# Minibinder substitutions against a MaoC-like domain-containing protein

The target was a MaoC-like domain-containing protein from Alphaproteobacteria.

Target sequence: MIHVERPELLVDHVNAVVTSPTQIIVDDAMIDAFTEISRDPQWIHSSAAKPRTVPGNLLIALVPRLLRECVVVDRYSRCLTVKYENIRFKKPVVSGDTLGLAATIVDVRTRFGATFVTVSINLINQANGDEVVQAVVTDCYEAEELGT

Starting binder sequence: SSSSSAALAGTPAGRVREALEKLHREVMPYLRERLRLADTAALRRLMELANSVNWSDPNQALEVVIAIYDVDLEDEREAAATGRVSLSARLGN

Predicted complex (target, then binder):
Amino acid sequence: MIHVERPELLVDHVNAVVTSPTQIIVDDAMIDAFTEISRDPQWIHSSAAKPRTVPGNLLIALVPRLLRECVVVDRYSRCLTVKYENIRFKKPVVSGDTLGLAATIVDVRTRFGATFVTVSINLINQANGDEVVQAVVTDCYEAEELGT
Amino acid sequence: SSSSSAALAGTPAGRVREALEKLHREVMPYLRERLRLADTAALRRLMELANSVNWSDPNQALEVVIAIYDVDLEDEREAAATGRVSLSARLGN
């Protein structure tokens, strides 16, 4: 875990590799809840499919939860995801798989009251060490004085 | 009072307003110098955005800051690819 008081201090942790302290089991209930929201009725995601493939967009939706365990900032106004780049779905994930996150801070820059933090991430299947999703995420932390 | 700036002094809302005013004063000279160094379509659009937003609205101010980040990041990548110094570095950033 990387833990800093203010977002600009993350510059001292560029190239540091961290892994999420917790993991997520992607089970049928999670796929059901996501499918209800997305309304994307592909047969491979249905409860009748054996194996039941986890939607790629569900995997992306889990990234912020795990990333916040890897990189903790105490004082800021708000944090907004600016972009995802180079998303690769490298291997299928099925219901019941357990996922962790490996994160590497690749760039930190502070400009005009905002700190932009670019992180390379890999979702990892804990059973076999497979890198199942790779992406680059940029988050913007607004300085504390710009918020109430 | 009309604009109520004195009435907000020292309050959380007043501190945010002062921070946004400071941000506006820092951003505009930077953009003018950036445009002077390299007059590009992307930077002209950014200047138009910066002139059109309500700098008292934190969301609109943030939109400009993100746009600056995007424009300067693109220039840095191009500068690295061509062996030149990025324009933001020439302005001390």

Every structure and binding outcome below was a computed prediction rather than a measurement.

## Step 1: Leu23 to Pro

Changing Leu23 to Pro in the binder's helix 2 was predicted to weaken binding. Leucine had rested against the target's Phe112, which proline only grazed. The binder's Val16 and Leu20 also lost contact with target Gly147 and Leu146, respectively, although its Asp70 gained a salt bridge to target Lys83. Proline lacks a backbone NH and probably disturbed the helix. The starting design remained the incumbent.

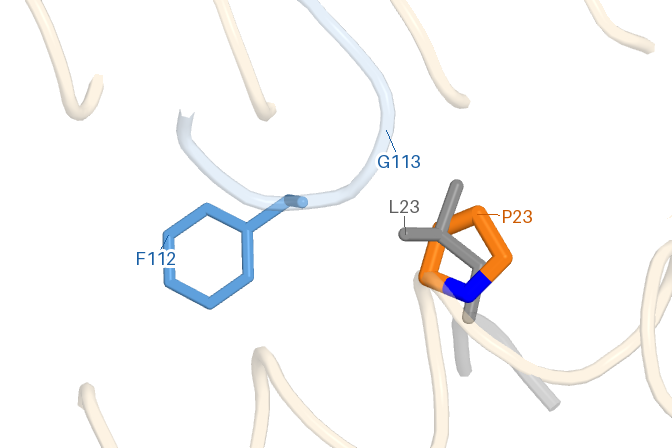
Leu23 to Pro beside target Phe112 and Gly113, with the old side chain gray, the new one orange and target residues blue. In every panel, a dashed line is a polar contact in that particular model; the text goes by what most predictions agree on, which may be fewer bonds.

## Step 2: Leu62 to Ala, Asp70 to Lys, Glu76 to Lys

With Leu62 to Ala, Asp70 to Lys and Glu76 to Lys in helix 4, the binder scored far below the incumbent, and no reliable complex was predicted. Leu62 had leaned on target Glu142, Asp70 had sat near target Lys83, and Glu76 had formed a salt bridge with target Arg109. The lysines may have been repelled by these basic residues, but their effect could not be separated from that of shrinking Leu62.

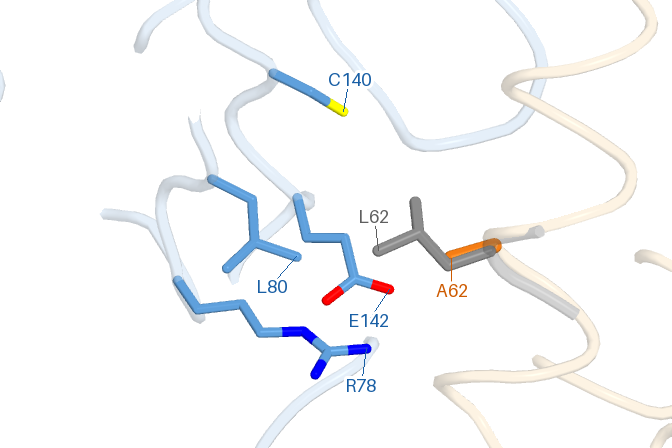
Leu62 to Ala, overlaid on the earlier pose, near target Arg78, Leu80, Cys140 and Glu142.

## Step 3: Glu63 to Gln

Glu63 to Gln left predicted affinity about the same. Neither side chain at this helix 4 position made a lasting contact with the target, so the charge apparently mattered little. The incumbent stayed.

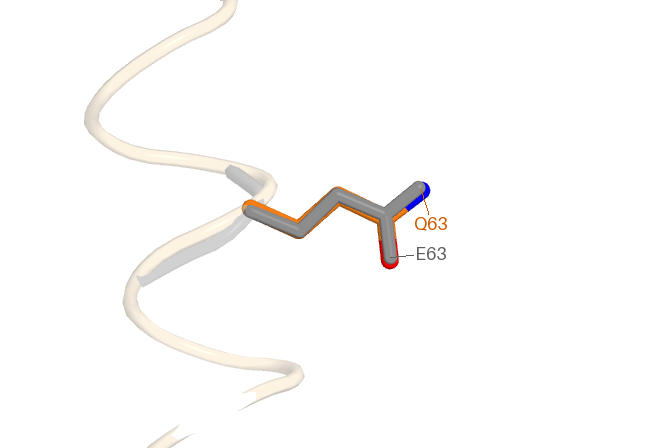
Glu63 to Gln, with no target residue close enough to draw.

## Step 4: Leu20 to Met, Leu62 to Ile, Asp70 to Asn

The variant combining Leu20 to Met, Leu62 to Ile and Asp70 to Asn underperformed in silico and was dropped. Met20 still met target Leu146, Ile62 still met target Glu142, and Asn70 formed a hydrogen bond with target Lys83. The binder's Val16, however, lost its contact with Leu146. Looser packing there, or the loss of a negative charge near Lys83, might have been responsible.

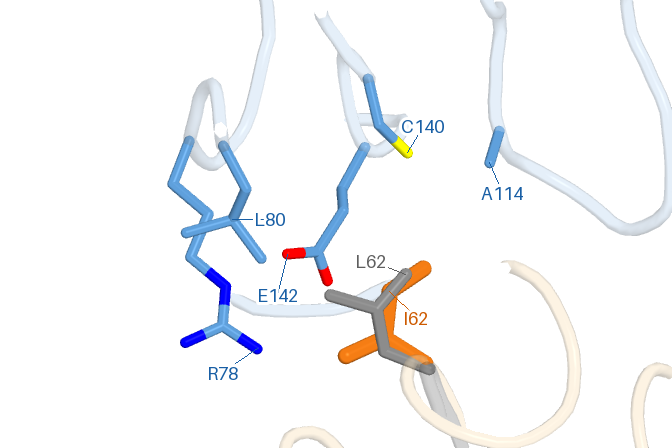
Leu62 to Ile among target Arg78, Leu80, Ala114, Cys140 and Glu142.

## Step 5: Leu62 to Ile

On its own, Leu62 to Ile scored level with the incumbent and was not adopted. Isoleucine, a hydrophobic residue of the same size, kept the contact with target Glu142 and also reached Cys140. The loss in step 4 therefore probably came from the other substitutions or from the combination.

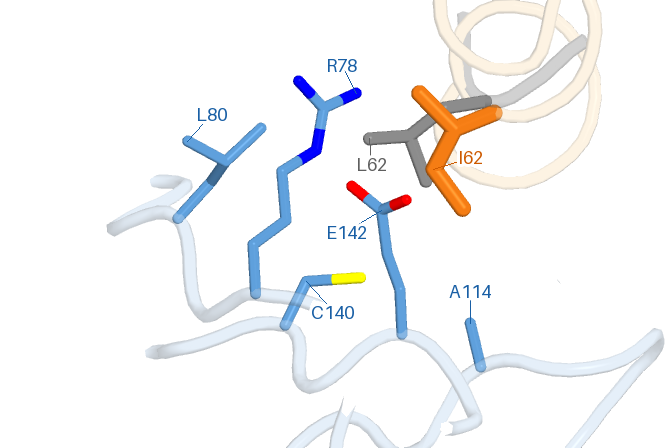
Leu62 to Ile near target Leu80, Cys140 and Glu142.

## Step 6: Ala13 to Glu, Leu23 to Arg, Ser88 to Arg

Together, Ala13 to Glu, Leu23 to Arg and Ser88 to Arg were predicted to boost binding, and this variant became the incumbent. Where Leu23 had simply lain against target Phe112, Arg23 hydrogen-bonded to that residue's backbone, formed a salt bridge with Glu142 and touched Leu146. Arginine suited this mixed surface, having a long nonpolar stem and a charged tip.

In helix 5, Arg88 pressed against target Arg111, which serine had only brushed, but brought positive charge close to both Arg111 and Arg109. Position 13 stayed out of steady contact. The binder's Ala19 gained contact with target Leu146, while its Tyr30 lost a hydrogen bond to target Arg111. Arg23 offered the most plausible explanation for the gain, though it was not tested alone.

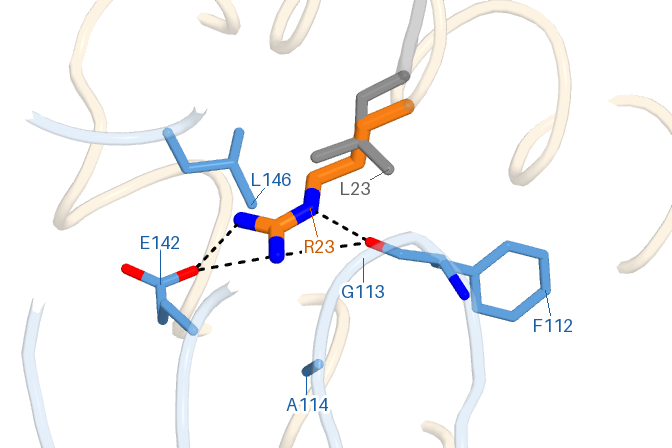
Leu23 to Arg with target Phe112, Glu142 and Leu146.

## Step 7: Asn51 to Lys

Asn51 to Lys made no appreciable difference to predicted binding. This helix 3 position had no persistent target contact before or after, leaving the new charge without a partner. The incumbent kept its asparagine.

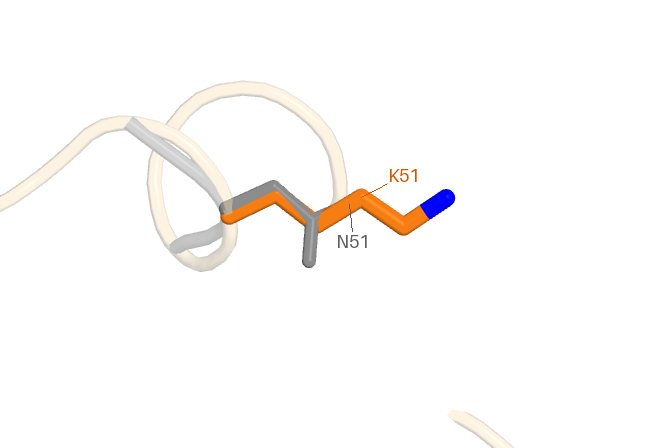
Asn51 to Lys, with no target residue near enough to be shown.

## Step 8: Pro58 to Ala

Predicted affinity was far lower after Pro58 to Ala, and the variant could not be placed on the target with confidence. Pro58, at the start of helix 4, had accepted a backbone hydrogen bond from target Arg78. Alanine has the same carbonyl, so that contact alone did not explain the result. The rigid ring may have held this end of the helix in position. Proline was retained.

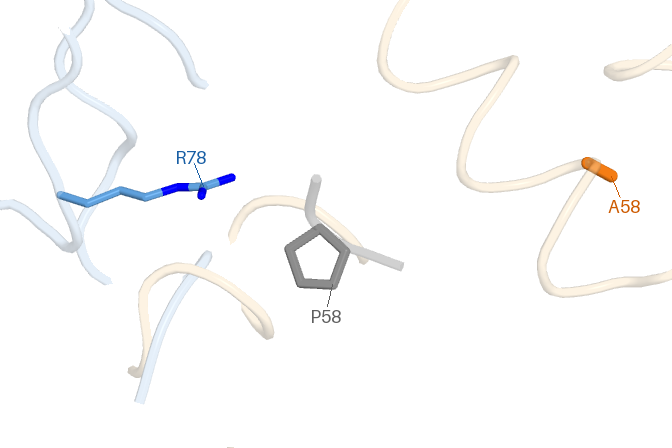
Pro58 to Ala, overlaid on the earlier pose, beside target Arg78.

## Step 9: Glu76 to Asp

The Glu76 to Asp variant matched the incumbent in silico without replacing it. The shorter acid still formed the salt bridge with target Arg109, suggesting that either length could serve. The binder's Arg88 lost its packing against target Arg111 at no evident cost.

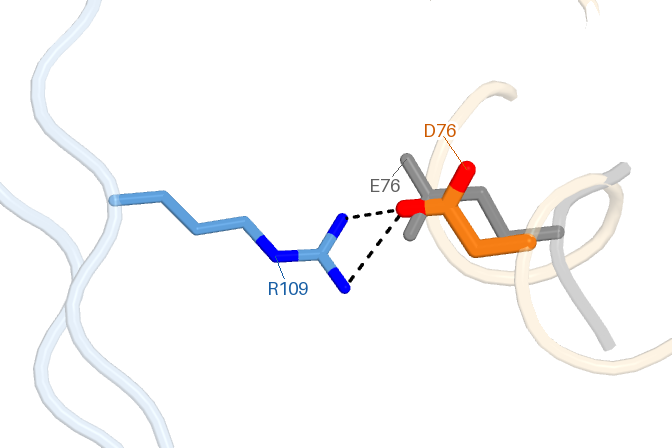
Glu76 to Asp next to target Arg109.

## Step 10: Arg15 to Met, Ala19 to Gly, Leu73 to Phe

Arg15 to Met, Ala19 to Gly and Leu73 to Phe were jointly predicted to diminish binding, and were discarded. Met15 preserved the contact with target Glu145 but removed a positive charge beside it. Gly19 nearly lost alanine's contacts with target Glu145 and Leu146, and glycine also tends to destabilize helices. Phe73, like leucine, only skimmed target Lys83 and Arg109, while the binder's Arg77 lost its salt bridge to target Glu85. Any of these could have contributed.

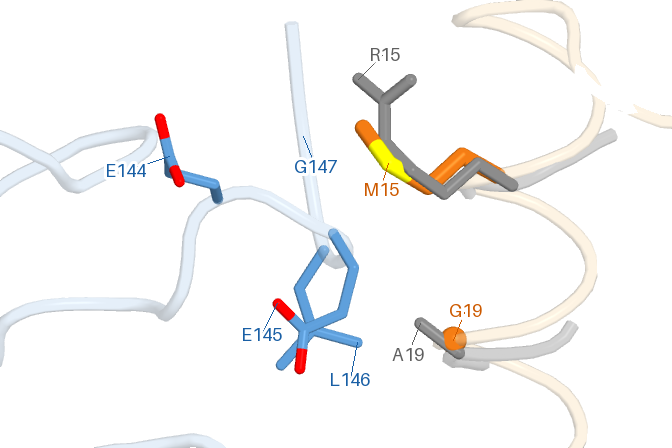
Arg15 to Met and Ala19 to Gly along target Glu144, Glu145, Leu146 and Gly147.

## Step 11: Val27 to Glu, Glu76 to Trp, Arg88 to Asn

A binder carrying Val27 to Glu, Glu76 to Trp and Arg88 to Asn underperformed badly in silico, yielding no trustworthy pose. Val27 had supplied a nonpolar surface for target Phe112, a role poorly suited to a carboxylate. Tryptophan could not reproduce Glu76's salt bridge with target Arg109, and asparagine was much shorter than the arginine that had reached target Arg111. The individual costs were unresolved, and the incumbent stood.

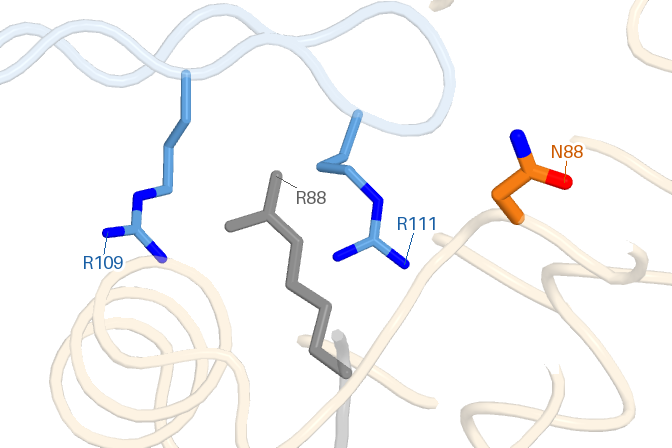
Arg88 to Asn, overlaid on the earlier pose, near target Arg109 and Arg111.

## Step 12: Leu73 to Lys

Predicted affinity was essentially unchanged by Leu73 to Lys, which was not kept. Lysine turned a marginal contact position into a salt bridge with target Asp107, and the binder's Tyr69 gained a hydrogen bond to target Thr118. However, Lys73 sat close to the like charge of target Arg109, and the binder's Arg77 lost its pairing with target Glu85. Gains and losses may have cancelled.

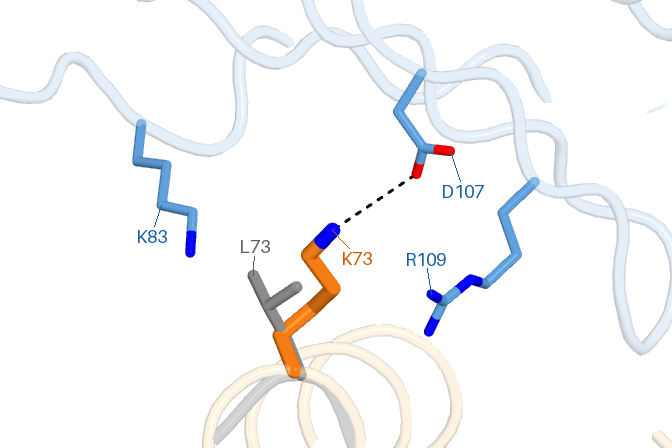
Leu73 to Lys among target Lys83, Asp107 and Arg109.

## Step 13: Tyr69 to Asp

Tyr69 to Asp outperformed the incumbent in silico and took its place. In helix 4, tyrosine had lain against target Arg109, Phe116 and Thr138. Aspartate gave up Thr138 but kept Phe116 and formed salt bridges with Arg109 and Arg111. This basic patch appeared to prefer a compact acid to an aromatic ring.

Neighboring contacts shifted too. The binder's Tyr30 regained its hydrogen bond to target Arg111, and its Asp72 and Leu73 settled against target Arg111 and Arg109, respectively. Binder Glu76 lost its salt bridge to Arg109, a role Asp69 seemed to have taken over.

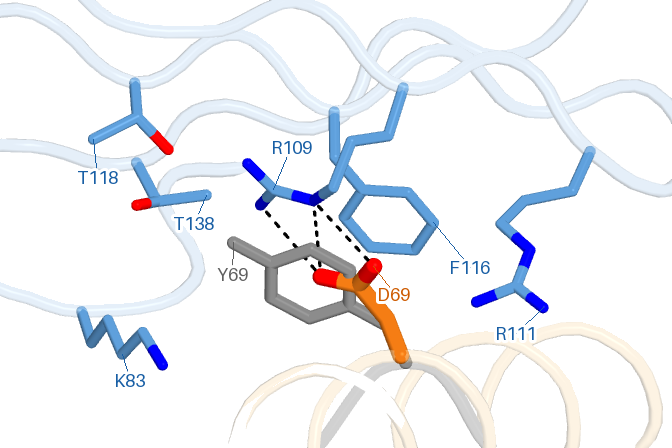
Tyr69 to Asp with target Arg109, Arg111, Phe116 and Thr138.

## Step 14: Pro12 to Arg, Arg23 to Tyr, Asp72 to Glu

The combination of Pro12 to Arg, Arg23 to Tyr and Asp72 to Glu was predicted to weaken binding greatly and was rejected. Tyr23 contacted target Phe112, Gly113 and Leu146 and hydrogen-bonded to Glu145, but lacked arginine's salt bridge to Glu142 and its bond to the Phe112 backbone. Glu72 kept the salt bridge to target Arg111 without the close packing, while Arg12 touched target Gly147 as well as Thr148.

The binder's Pro58 also lost its hydrogen bond to target Arg78, and its Ala19 and Arg88 lost contacts. The result fitted an important role for Arg23 without establishing it.

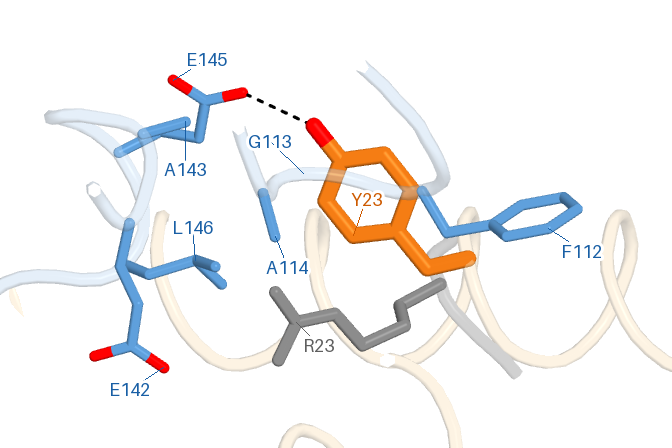
Arg23 to Tyr near target Phe112, Gly113, Glu142, Glu145 and Leu146.

## Step 15: Leu20 to Ile

Leu20 to Ile scored on a par with the incumbent, which stayed in place. Isoleucine made only faint contact with target Leu146, and the binder's Pro12 and Val16 came away from the target's C-terminal residues, while its Arg23 gained packing against target Phe112. The C-terminal contacts may thus have contributed only modestly.

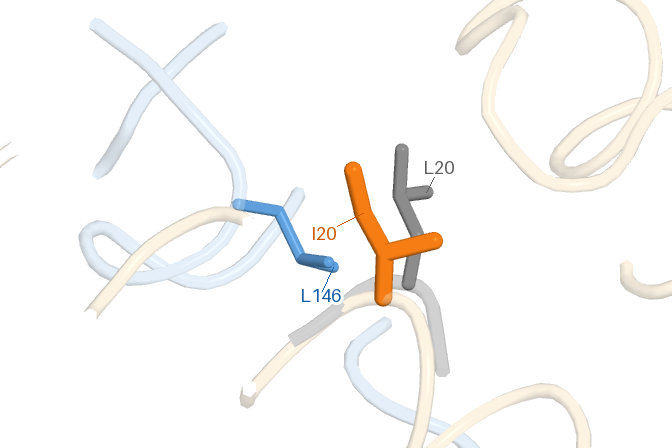
Leu20 to Ile beside target Leu146.

## Step 16: Val27 to Glu, Leu62 to Pro, Ile66 to Val

With Val27 to Glu, Leu62 to Pro and Ile66 to Val, predicted affinity was far lower and no dependable complex emerged. The original side chains had all provided nonpolar packing: Val27 against target Phe112, Leu62 against Glu142, and Ile66 against Val82 and Phe116. A charge beside Phe112, a proline within helix 4 and a smaller residue at 66 were each plausible causes. None was carried forward.

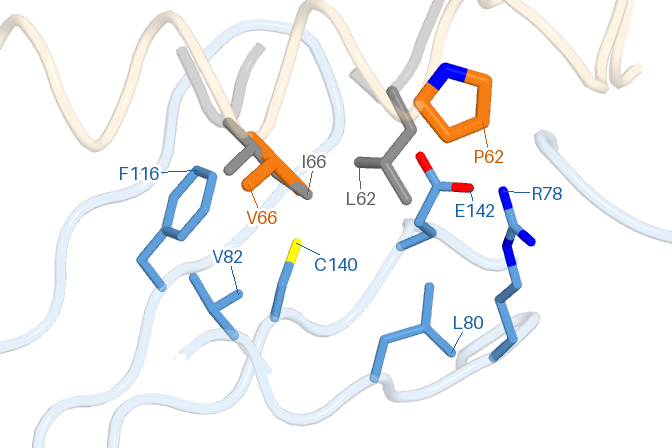
Leu62 to Pro and Ile66 to Val, overlaid on the earlier pose, facing target Val82, Phe116 and Glu142.

## Step 17: Tyr30 to Met, Leu62 to Trp, Ile66 to Tyr

Tyr30 to Met, Leu62 to Trp and Ile66 to Tyr together scored far below the incumbent and were not adopted. Met30 stayed against target Phe112 but could not make tyrosine's hydrogen bond to Arg111. Trp62 extended to target Gly113 and Ala114, Tyr66 traded target Val82 for Cys140, and both hydrogen-bonded to Glu142. Helix 2 gained a salt bridge from Arg23 to target Glu145 but lost contacts with the target's C-terminal residues. The bulky rings may have shifted the binder's fit, although the lost Tyr30 bond could also have mattered.

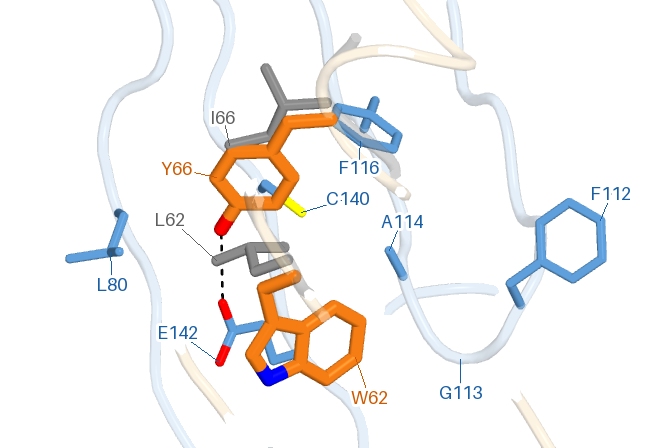
Leu62 to Trp and Ile66 to Tyr among target Ala114, Phe116, Cys140 and Glu142.

## The final design

The best design was the incumbent from step 13, carrying Ala13 to Glu, Leu23 to Arg, Tyr69 to Asp and Ser88 to Arg. Its predicted affinity was far higher than that of the starting binder, and its interface was modeled with confidence.

Final binder sequence: SSSSSAALAGTPEGRVREALEKRHREVMPYLRERLRLADTAALRRLMELANSVNWSDPNQALEVVIAIDDVDLEDEREAAATGRVSLRARLGN

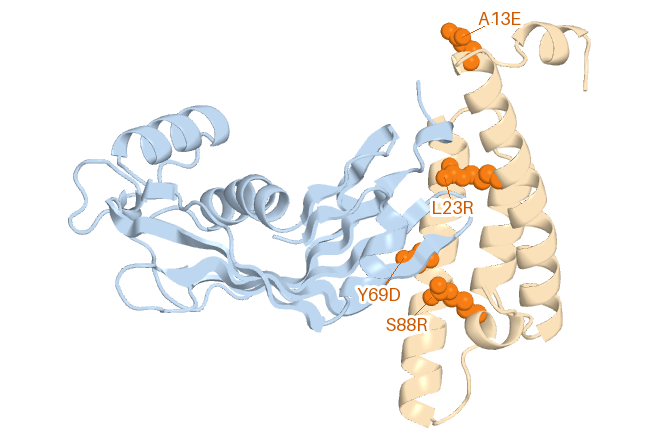
The final complex, with the target pale blue, the binder pale orange and side chains that differ from the start as orange spheres.

## What the predictions favored

Helices 2 and 4 carried most of the interface. The predictions favored acids facing the target's basic residues: binder Asp69 paired with Arg109 and Arg111, Asp72 with Arg111, and Asp70 with Lys83. Asp69 had the clearest support, since it raised predicted affinity on its own. Arginine at binder position 23 linked target Glu142 and the Phe112 backbone, though its benefit was seen only alongside other substitutions.

Around target Phe112, Phe116 and Val82, the favored design kept aliphatic side chains at binder positions 27, 65, 66 and 68, with Tyr30 adding a hydrogen bond to target Arg111. Position 62 accepted leucine or isoleucine. Binder Pro58 and Asn59 engaged target Arg78, and the proline appeared especially important. Binder Val16, Ala19 and Leu20 covered target Leu146, while positions 51 and 63 tolerated the polar replacements tried.

The predictions argued most directly against removing Pro58 or placing proline at 23. Glutamate at 27, lysines at 70 and 76, glycine at 19 and large aromatics at 62 and 66 also looked worth avoiding, although each was tested only in combination. Extra contacts alone did not ensure stronger predicted binding.